# A two-helix minibinder against a Methanothrix ANTAR domain-containing protein

The surface to be covered on this ANTAR domain-containing protein from Methanothrix is mostly helical. Leucine, isoleucine, valine and methionine side chains lie among charged ones, and loop residues from both ends of the chain complete the site.

Target sequence: MLSSKELEDMGKAIEEIGAAKSCITGDVLKEAKRVVLEKSLDAAEIYAAQLTGTDQNTELMRVLKISRKNNLSPEAVAQLLDKLNVIETGRW

The binder has 72 residues in two helices, and at the outset it cannot be placed on the target with confidence.

Starting binder: NPDIEIVQDKIELVNIFINLFERRYAEVEASGMSRRERRRILRIIREDLRTARRILRYFERILARLEAEAAQ

Co-folded model of the target and the binder:
Amino acid sequence: MLSSKELEDMGKAIEEIGAAKSCITGDVLKEAKRVVLEKSLDAAEIYAAQLTGTDQNTELMRVLKISRKNNLSPEAVAQLLDKLNVIETGRW
Amino acid sequence: NPDIEIVQDKIELVNIFINLFERRYAEVEASGMSRRERRRILRIIREDLRTARRILRYFERILARLEAEAAQ
Repeated sequence: MLSSKELEDMGKAIEEIGAAKSCITGDVLKEAKRVVLEKSLDAAEIYAAQLTGTDQNTELMRVLKISRKNNLSPEAVAQLLDKLNVIETGRW
Repeated sequence: NPDIEIVQDKIELVNIFINLFERRYAEVEASGMSRRERRRILRIIREDLRTARRILRYFERILARLEAEAAQ
């Protein structure tokens, strides 16, 4: 059985993965981040699903779906999207 | 077991980022950027990988405990 402490500690650990210096994001990831912070993870998932011309296994959709299922905070998800954008754009 | 599913989902998330960090590491190694810039970026990626792998081991320990409890 997971304790409340373990749930909290796992959430903080996910935040460590997303913790990086802010960088200029691509337009798609910047808008997804905005939707996460200003609306909801559900709305961000709808936005991401409307995108075309990308691989159907895009990392954005995978991150958003897992984050929603796991009830990650909007702030934690925004940090993961920032890290994802740095990785995909190559701007370090 | 819902607790096991929760931890498995978190492990999947961490693995997504580990795979991305490993892919980017290889791309930066093969890049035409300056030696100094490449060294700086690879150091950052190695630090991120170290953190993510530590977190993965932590989640895997929790998962192993939950699986052992479910088998009792």

All structures and binding effects here, however plausible, are computed rather than measured. Substitutions always refer to the binder, and each variant is built on, and compared with, the best design so far.

## 1. Glu69Asp

The predicted verdict on Glu69Asp is neutral for binding. It shortens an acidic side chain on helix 2 while keeping the charge. Neither version settles convincingly on the target, so there are no contacts to compare, and we keep the starting design.

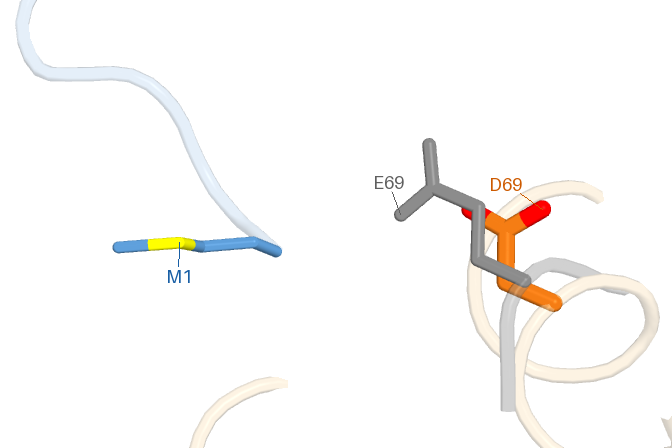
Glu69Asp is shown with target Met1, with the old side chain in gray, the new one in orange and the target in blue. Here and below, any dashes link polar atoms that lie close in one sampled model; only those that persist from model to model count as bonds in the text.

## 2. Glu5Gln and Ile55Glu

Introduced together, Glu5Gln and Ile55Glu impair predicted binding. Helix 1 loses a charge, while helix 2 gains one in place of a hydrophobic side chain. With neither design reliably placed, contacts cannot explain the decline, and the pair is dropped.

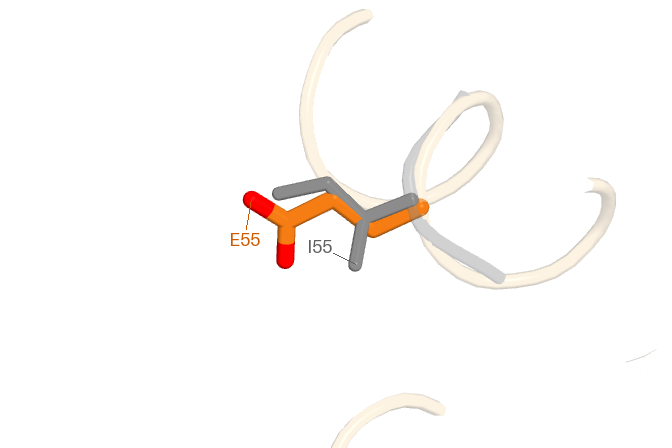
Ile55Glu is shown with the old binder laid onto the new pose and no target residue close enough to draw.

## 3. Ile6Ser and Ile44Asn

Ile6Ser with Ile44Asn appears to boost predicted binding greatly. The binder now takes up a well-defined position, in which its Ser6 on helix 1 hydrogen-bonds to target Asn70 and its Asn44 on helix 2 rests against target Trp92.

Serine offers a hydroxyl that isoleucine lacks, and an asparagine amide can lie against an indole ring. Either could help, but the two arrive together and cannot be credited separately. Both are carried forward.

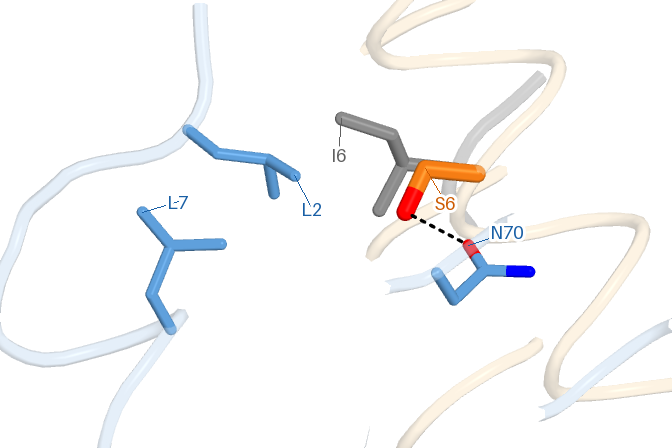
Ile6Ser is shown with target Leu2, Leu7 and Asn70.

## 4. Ile16Val, Asp48Ala and Arg65Lys

If we introduce Ile16Val, Asp48Ala and Arg65Lys, we see much looser modelled binding, and the defined placement disappears. Beforehand, binder Ile16 lies against target Glu59, Arg62 and Val63. Binder Asp48 forms a salt bridge with target Lys83 and a hydrogen bond to target Trp92, while binder Arg65 pairs with target Glu6.

Alanine can make neither of the aspartate's polar interactions, which makes it a reasonable suspect, though the shorter valine and lysine may also contribute. None is kept.

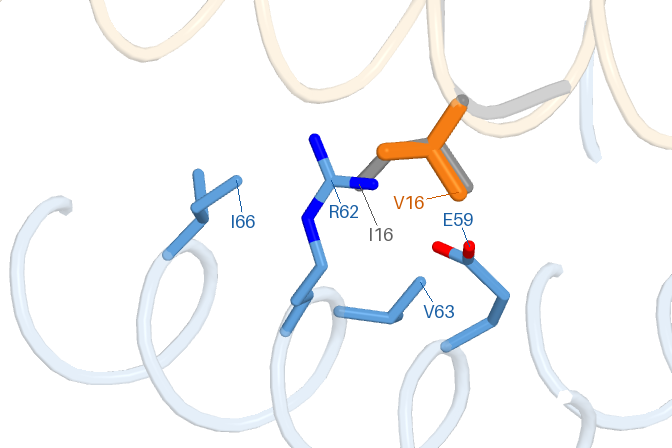
Ile16Val is shown with target Glu59, Arg62, Val63 and Ile66, with the variant laid onto the earlier design's pose.

## 5. Ser6Thr and Thr51Asp

If the binder takes on Ser6Thr and Thr51Asp, its engagement is expected to be severely impaired. It no longer docks convincingly. Threonine retains the hydroxyl that binder Ser6 offers target Asn70, but adds a branch. On helix 2, aspartate replaces a threonine that touches target Glu16, so charge repulsion is plausible. This variant cannot separate the two effects, and both substitutions are discarded.

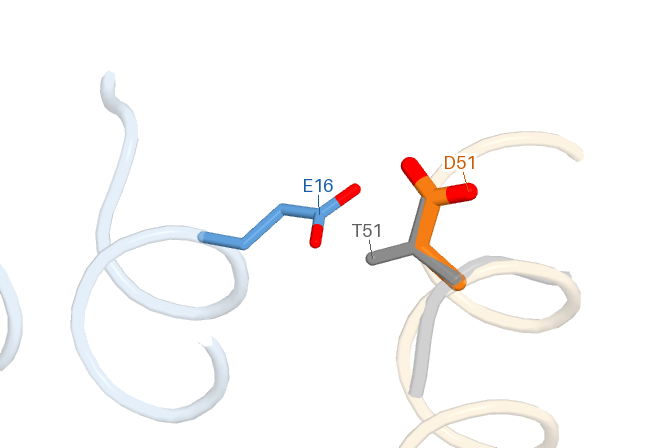
Thr51Asp is shown with target Glu16, with the variant laid onto the earlier design's pose.

## 6. Arg24Lys

In predicted binding, the Arg24Lys variant is improved. The arginine on helix 1 hydrogen-bonds to the backbone of target Ile87 and leans on target Trp92. Lysine does both and also packs against that isoleucine, suggesting that its slimmer tip fits this corner better.

Next door, binder Arg23 switches its salt bridge from target Asp55 to Glu59, so part of the gain may be indirect. The lysine joins the best design so far.

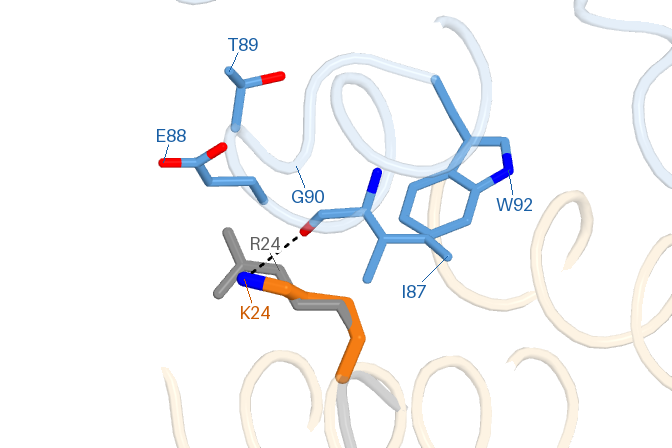
Arg24Lys is shown with target Ile87, Glu88, Thr89, Gly90 and Trp92.

## 7. Asp9Gln, Glu12Tyr and Arg40Ile

The computed verdict on Asp9Gln, Glu12Tyr and Arg40Ile is strongly destabilizing for binding. In the best design so far, binder Asp9 pairs with target Lys69 and hydrogen-bonds to target Asn70. Binder Glu12 pairs with target Arg62 and touches target Ile66, and binder Arg40 hydrogen-bonds to the backbone of target Trp92.

The variant has no reliable placement. Disturbing polar interactions on both helices at once may be too much, though no single substitution can be blamed. All are dropped.

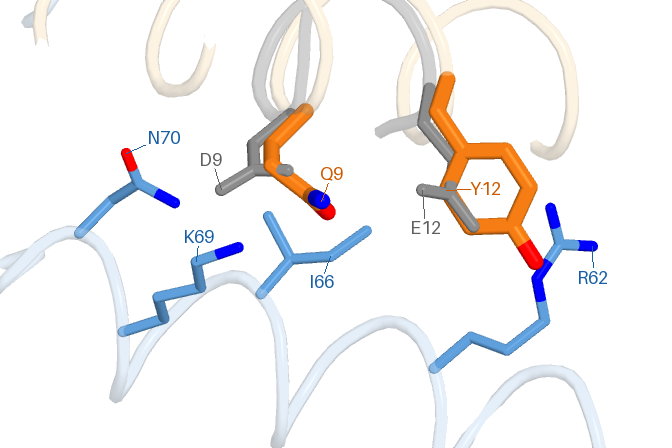
Asp9Gln and Glu12Tyr are shown with target Arg62, Ile66, Lys69 and Asn70, with the variant laid onto the earlier design's pose.

## 8. Thr51Asp

Introduced alone, Thr51Asp sharply impairs predicted binding. Threonine sits against target Glu16, whereas aspartate finds no lasting partner, probably because the carboxylates repel. Farther away, binder Asp3 loses its packing against target Met1, and binder Leu13 loses target Leu80.

This substitution could therefore account for variant 5, leaving the effect of Ser6Thr unknown. Threonine stays.

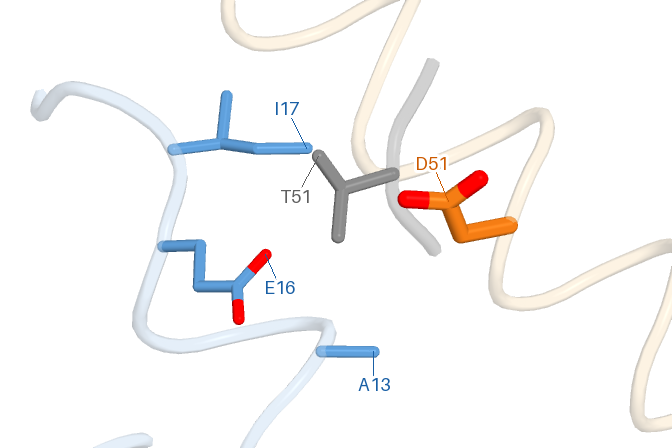
Thr51Asp is shown with target Ala13, Glu16 and Ile17.

## 9. Glu47Asp

Glu47Asp appears neutral in the predictions. Neither acid makes a persistent contact with the target from this helix 2 position, which presumably explains why length matters little. The best design so far is unchanged.

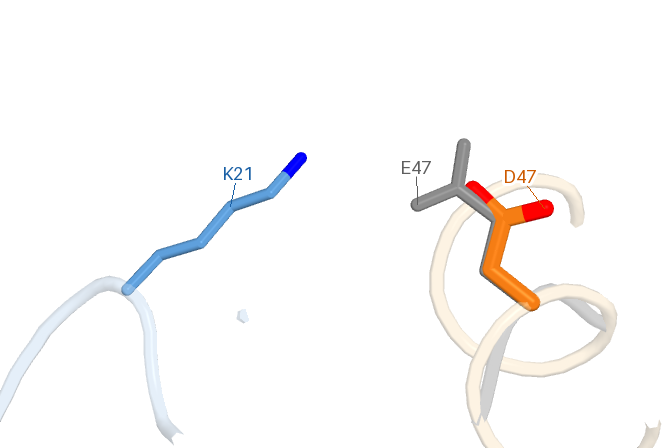
Glu47Asp is shown with target Lys21.

## 10. Leu13Ile, Thr51Ser and Arg54Glu

If we introduce Leu13Ile, Thr51Ser and Arg54Glu, we see far looser computed binding, with no dependable docking. Binder Leu13 normally nestles among target Ile14, Val63, Ile66 and Leu80, where isoleucine's earlier branch may fit poorly.

Binder Thr51 and Arg54 both meet target Glu16, the arginine through a salt bridge. Reversing that charge could repeat the repulsion inferred in variant 8, while serine gives up a methyl group. These possibilities remain entangled, and nothing is carried forward.

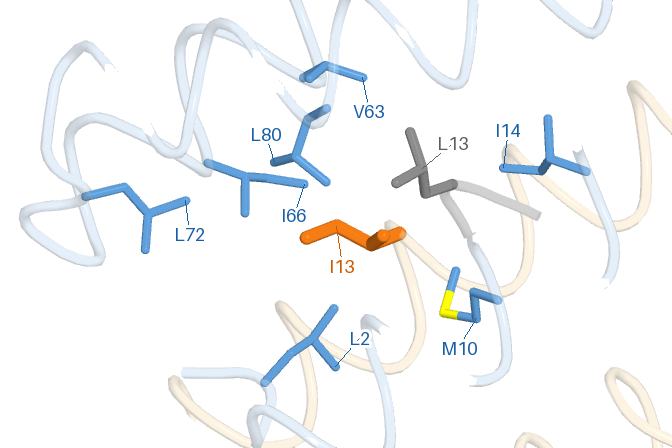
Leu13Ile is shown with target Leu2, Met10, Ile14, Val63, Ile66, Leu72 and Leu80.

## 11. Lys10Met, Phe21Leu and Glu47Ala

With Lys10Met, Phe21Leu and Glu47Ala, the binder's engagement is predicted to be enhanced. Methionine keeps the lysine's packing against target Met10 and Ile14, and touches target Asn70 where the lysine made a hydrogen bond. An uncharged chain plausibly suits that greasy patch better. Binder Leu21 keeps the phenylalanine's contacts with target Ile87 and Trp92 but loses Lys83, and binder position 47 still has no steady partner.

Elsewhere, binder Lys24 moves its hydrogen bond from the backbone of target Ile87 to that of Glu88, and binder Ile55 gains target Glu16. Binder Val14 and Phe17 lose target Ile17 and Ile87, respectively. The gain belongs to the set, and all three substitutions are kept.

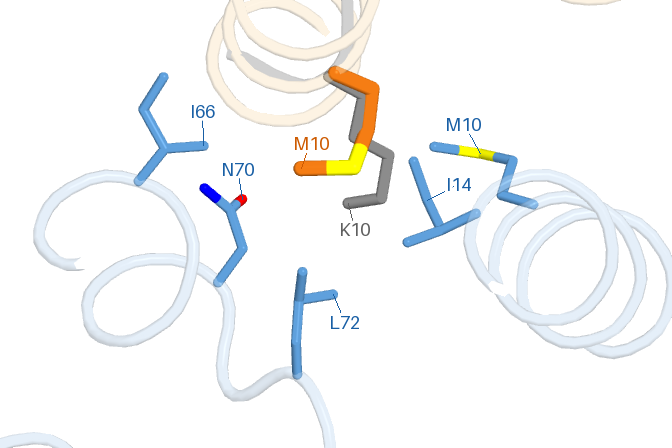
Lys10Met is shown with target Met10, Ile14, Ile66, Asn70 and Leu72.

## 12. Leu13Trp

In modelled binding, the Leu13Trp variant is badly impaired. Leucine fits against target Val63, Ile66 and Leu80, but with tryptophan the binder's position becomes uncertain. The indole is probably too bulky for this hydrophobic recess, and we retain leucine.

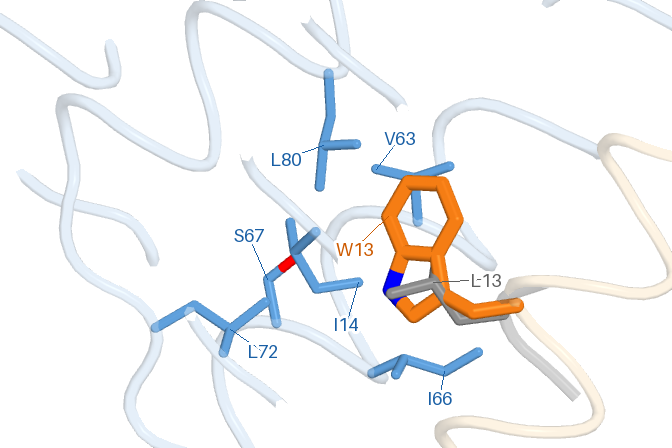
Leu13Trp is shown with target Ile14, Val63, Ile66, Ser67, Leu72 and Leu80.

## 13. Glu12Asp

For Glu12Asp, the computed verdict is neutral. The shorter acid loses the salt bridge to target Arg62 and only grazes target Ile66, against which glutamate packs. These contacts seem to contribute little, so their loss alone is unlikely to explain variant 7. Glutamate remains.

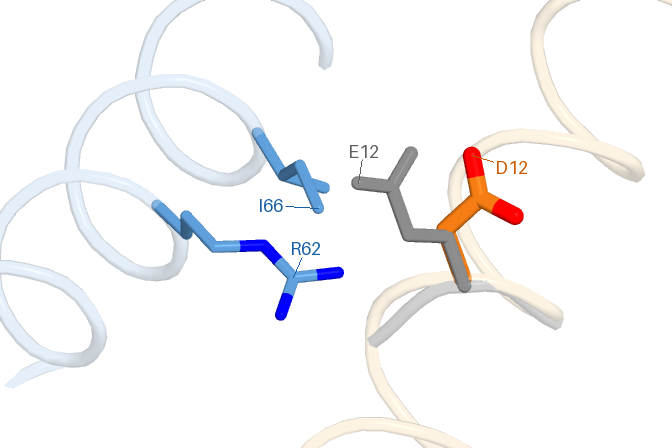
Glu12Asp is shown with target Arg62 and Ile66.

## 14. Arg65Lys and Leu66Gln

Placed in this binder, Arg65Lys and Leu66Gln impair predicted binding. Lysine preserves the salt bridge to target Glu6. Glutamine preserves the packing against target Met1 and Leu2, and adds a hydrogen bond to the backbone of that methionine.

Binder Tyr58 gains target Met10 and Ala13, while the binder's own Met10 loses target Met10. The contacts do not clearly explain the decline, although putting an amide against hydrophobic side chains may carry a desolvation cost. Neither substitution is kept.

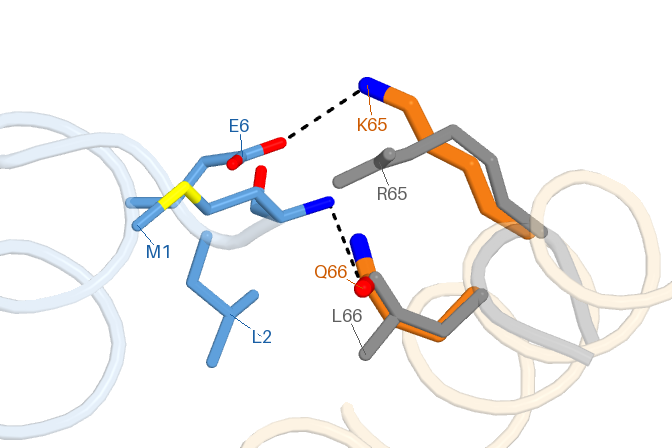
Leu66Gln and Arg65Lys are shown with target Met1, Leu2 and Glu6.

## 15. Tyr58Lys

Tyr58Lys appears to leave predicted binding about the same. The tyrosine on helix 2 lies against target Asp9, while lysine makes no lasting contact despite its complementary charge. The ring's packing seems dispensable, but with nothing gained, tyrosine stays.

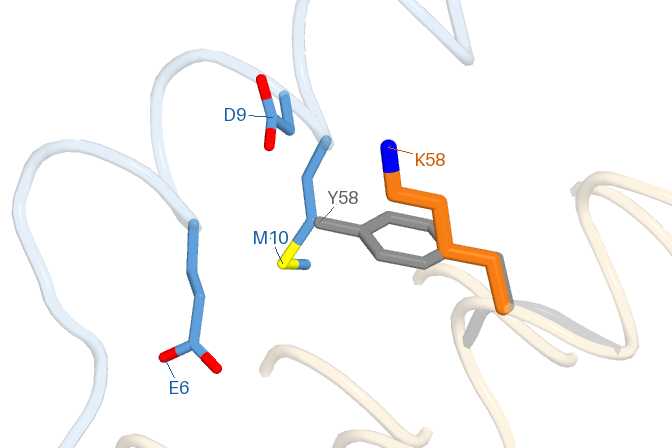
Tyr58Lys is shown with target Glu6, Asp9 and Met10.

## 16. Glu5Gln, Ser6Lys and Asp9Asn

If we introduce Glu5Gln, Ser6Lys and Asp9Asn, modelled binding holds steady. The salt bridges to target Lys69 vanish and binder Gln5 has no stable partner, but binder Asn9 still touches target Lys69 and hydrogen-bonds to target Asn70. Binder Lys6 lies against target Leu2 and Met10, with a backbone hydrogen bond to target Asn70.

Binder Val14 and Phe17 regain target Ile17 and Ile87, and binder Tyr58 hydrogen-bonds to target Asp9. In exchange, binder Met10, Glu12 and Phe59 lose their respective interactions with target Asn70, Arg62 and Ile14. Gains may offset losses, and the variant is not adopted.

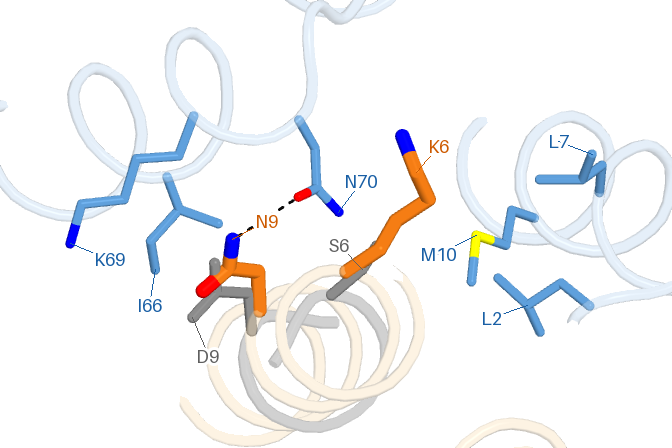
Asp9Asn and Ser6Lys are shown with target Leu2, Leu7, Met10, Ile66, Lys69 and Asn70.

## What this target wants from a binder

The best design overall is variant 11, carrying Ile6Ser, Lys10Met, Phe21Leu, Arg24Lys, Ile44Asn and Glu47Ala. Its interface is confidently modelled, and its predicted binding is far better than that of the starting design.

Final binder: NPDIESVQDMIELVNIFINLLERKYAEVEASGMSRRERRRILRNIRADLRTARRILRYFERILARLEAEAAQ

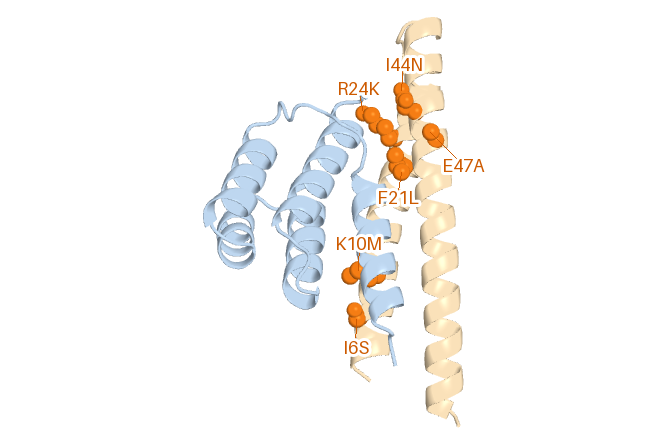
The final complex is shown with the target in pale blue, the binder in pale orange and side chains that differ from the start as orange spheres.

The predictions favor a hydrophobic face on helix 1, where binder Met10, Leu13, Ile16, Phe17, Leu20 and Leu21 cover a patch that includes target Ile14, Val63, Ile66, Leu80 and Ile87. Leucine suits binder position 13, and tryptophan should be avoided there. On helix 2, binder Ile55, Phe59, Ile62 and Leu66 extend the packing across the target's N-terminal region, though none is tested alone.

Around target Trp92, the favored design uses binder Arg40 and Asp48 for hydrogen bonds and binder Ile41, Asn44 and Ile45 for packing. Lysine is preferred to arginine at nearby binder position 24. Binder Ser6 and Asn44 together accompany the first defined placement, although position 6 also accepts lysine alongside other substitutions.

Opposite target Glu16, the predictions favor the binder's neutral Thr51 and positive Arg54. Aspartate should be avoided at 51, and an acid is suspect at 54. Binder positions 47 and 58 are more forgiving, and the salt bridges to target Arg62 and Lys69 can be lost at little predicted cost in the variants that keep a defined placement.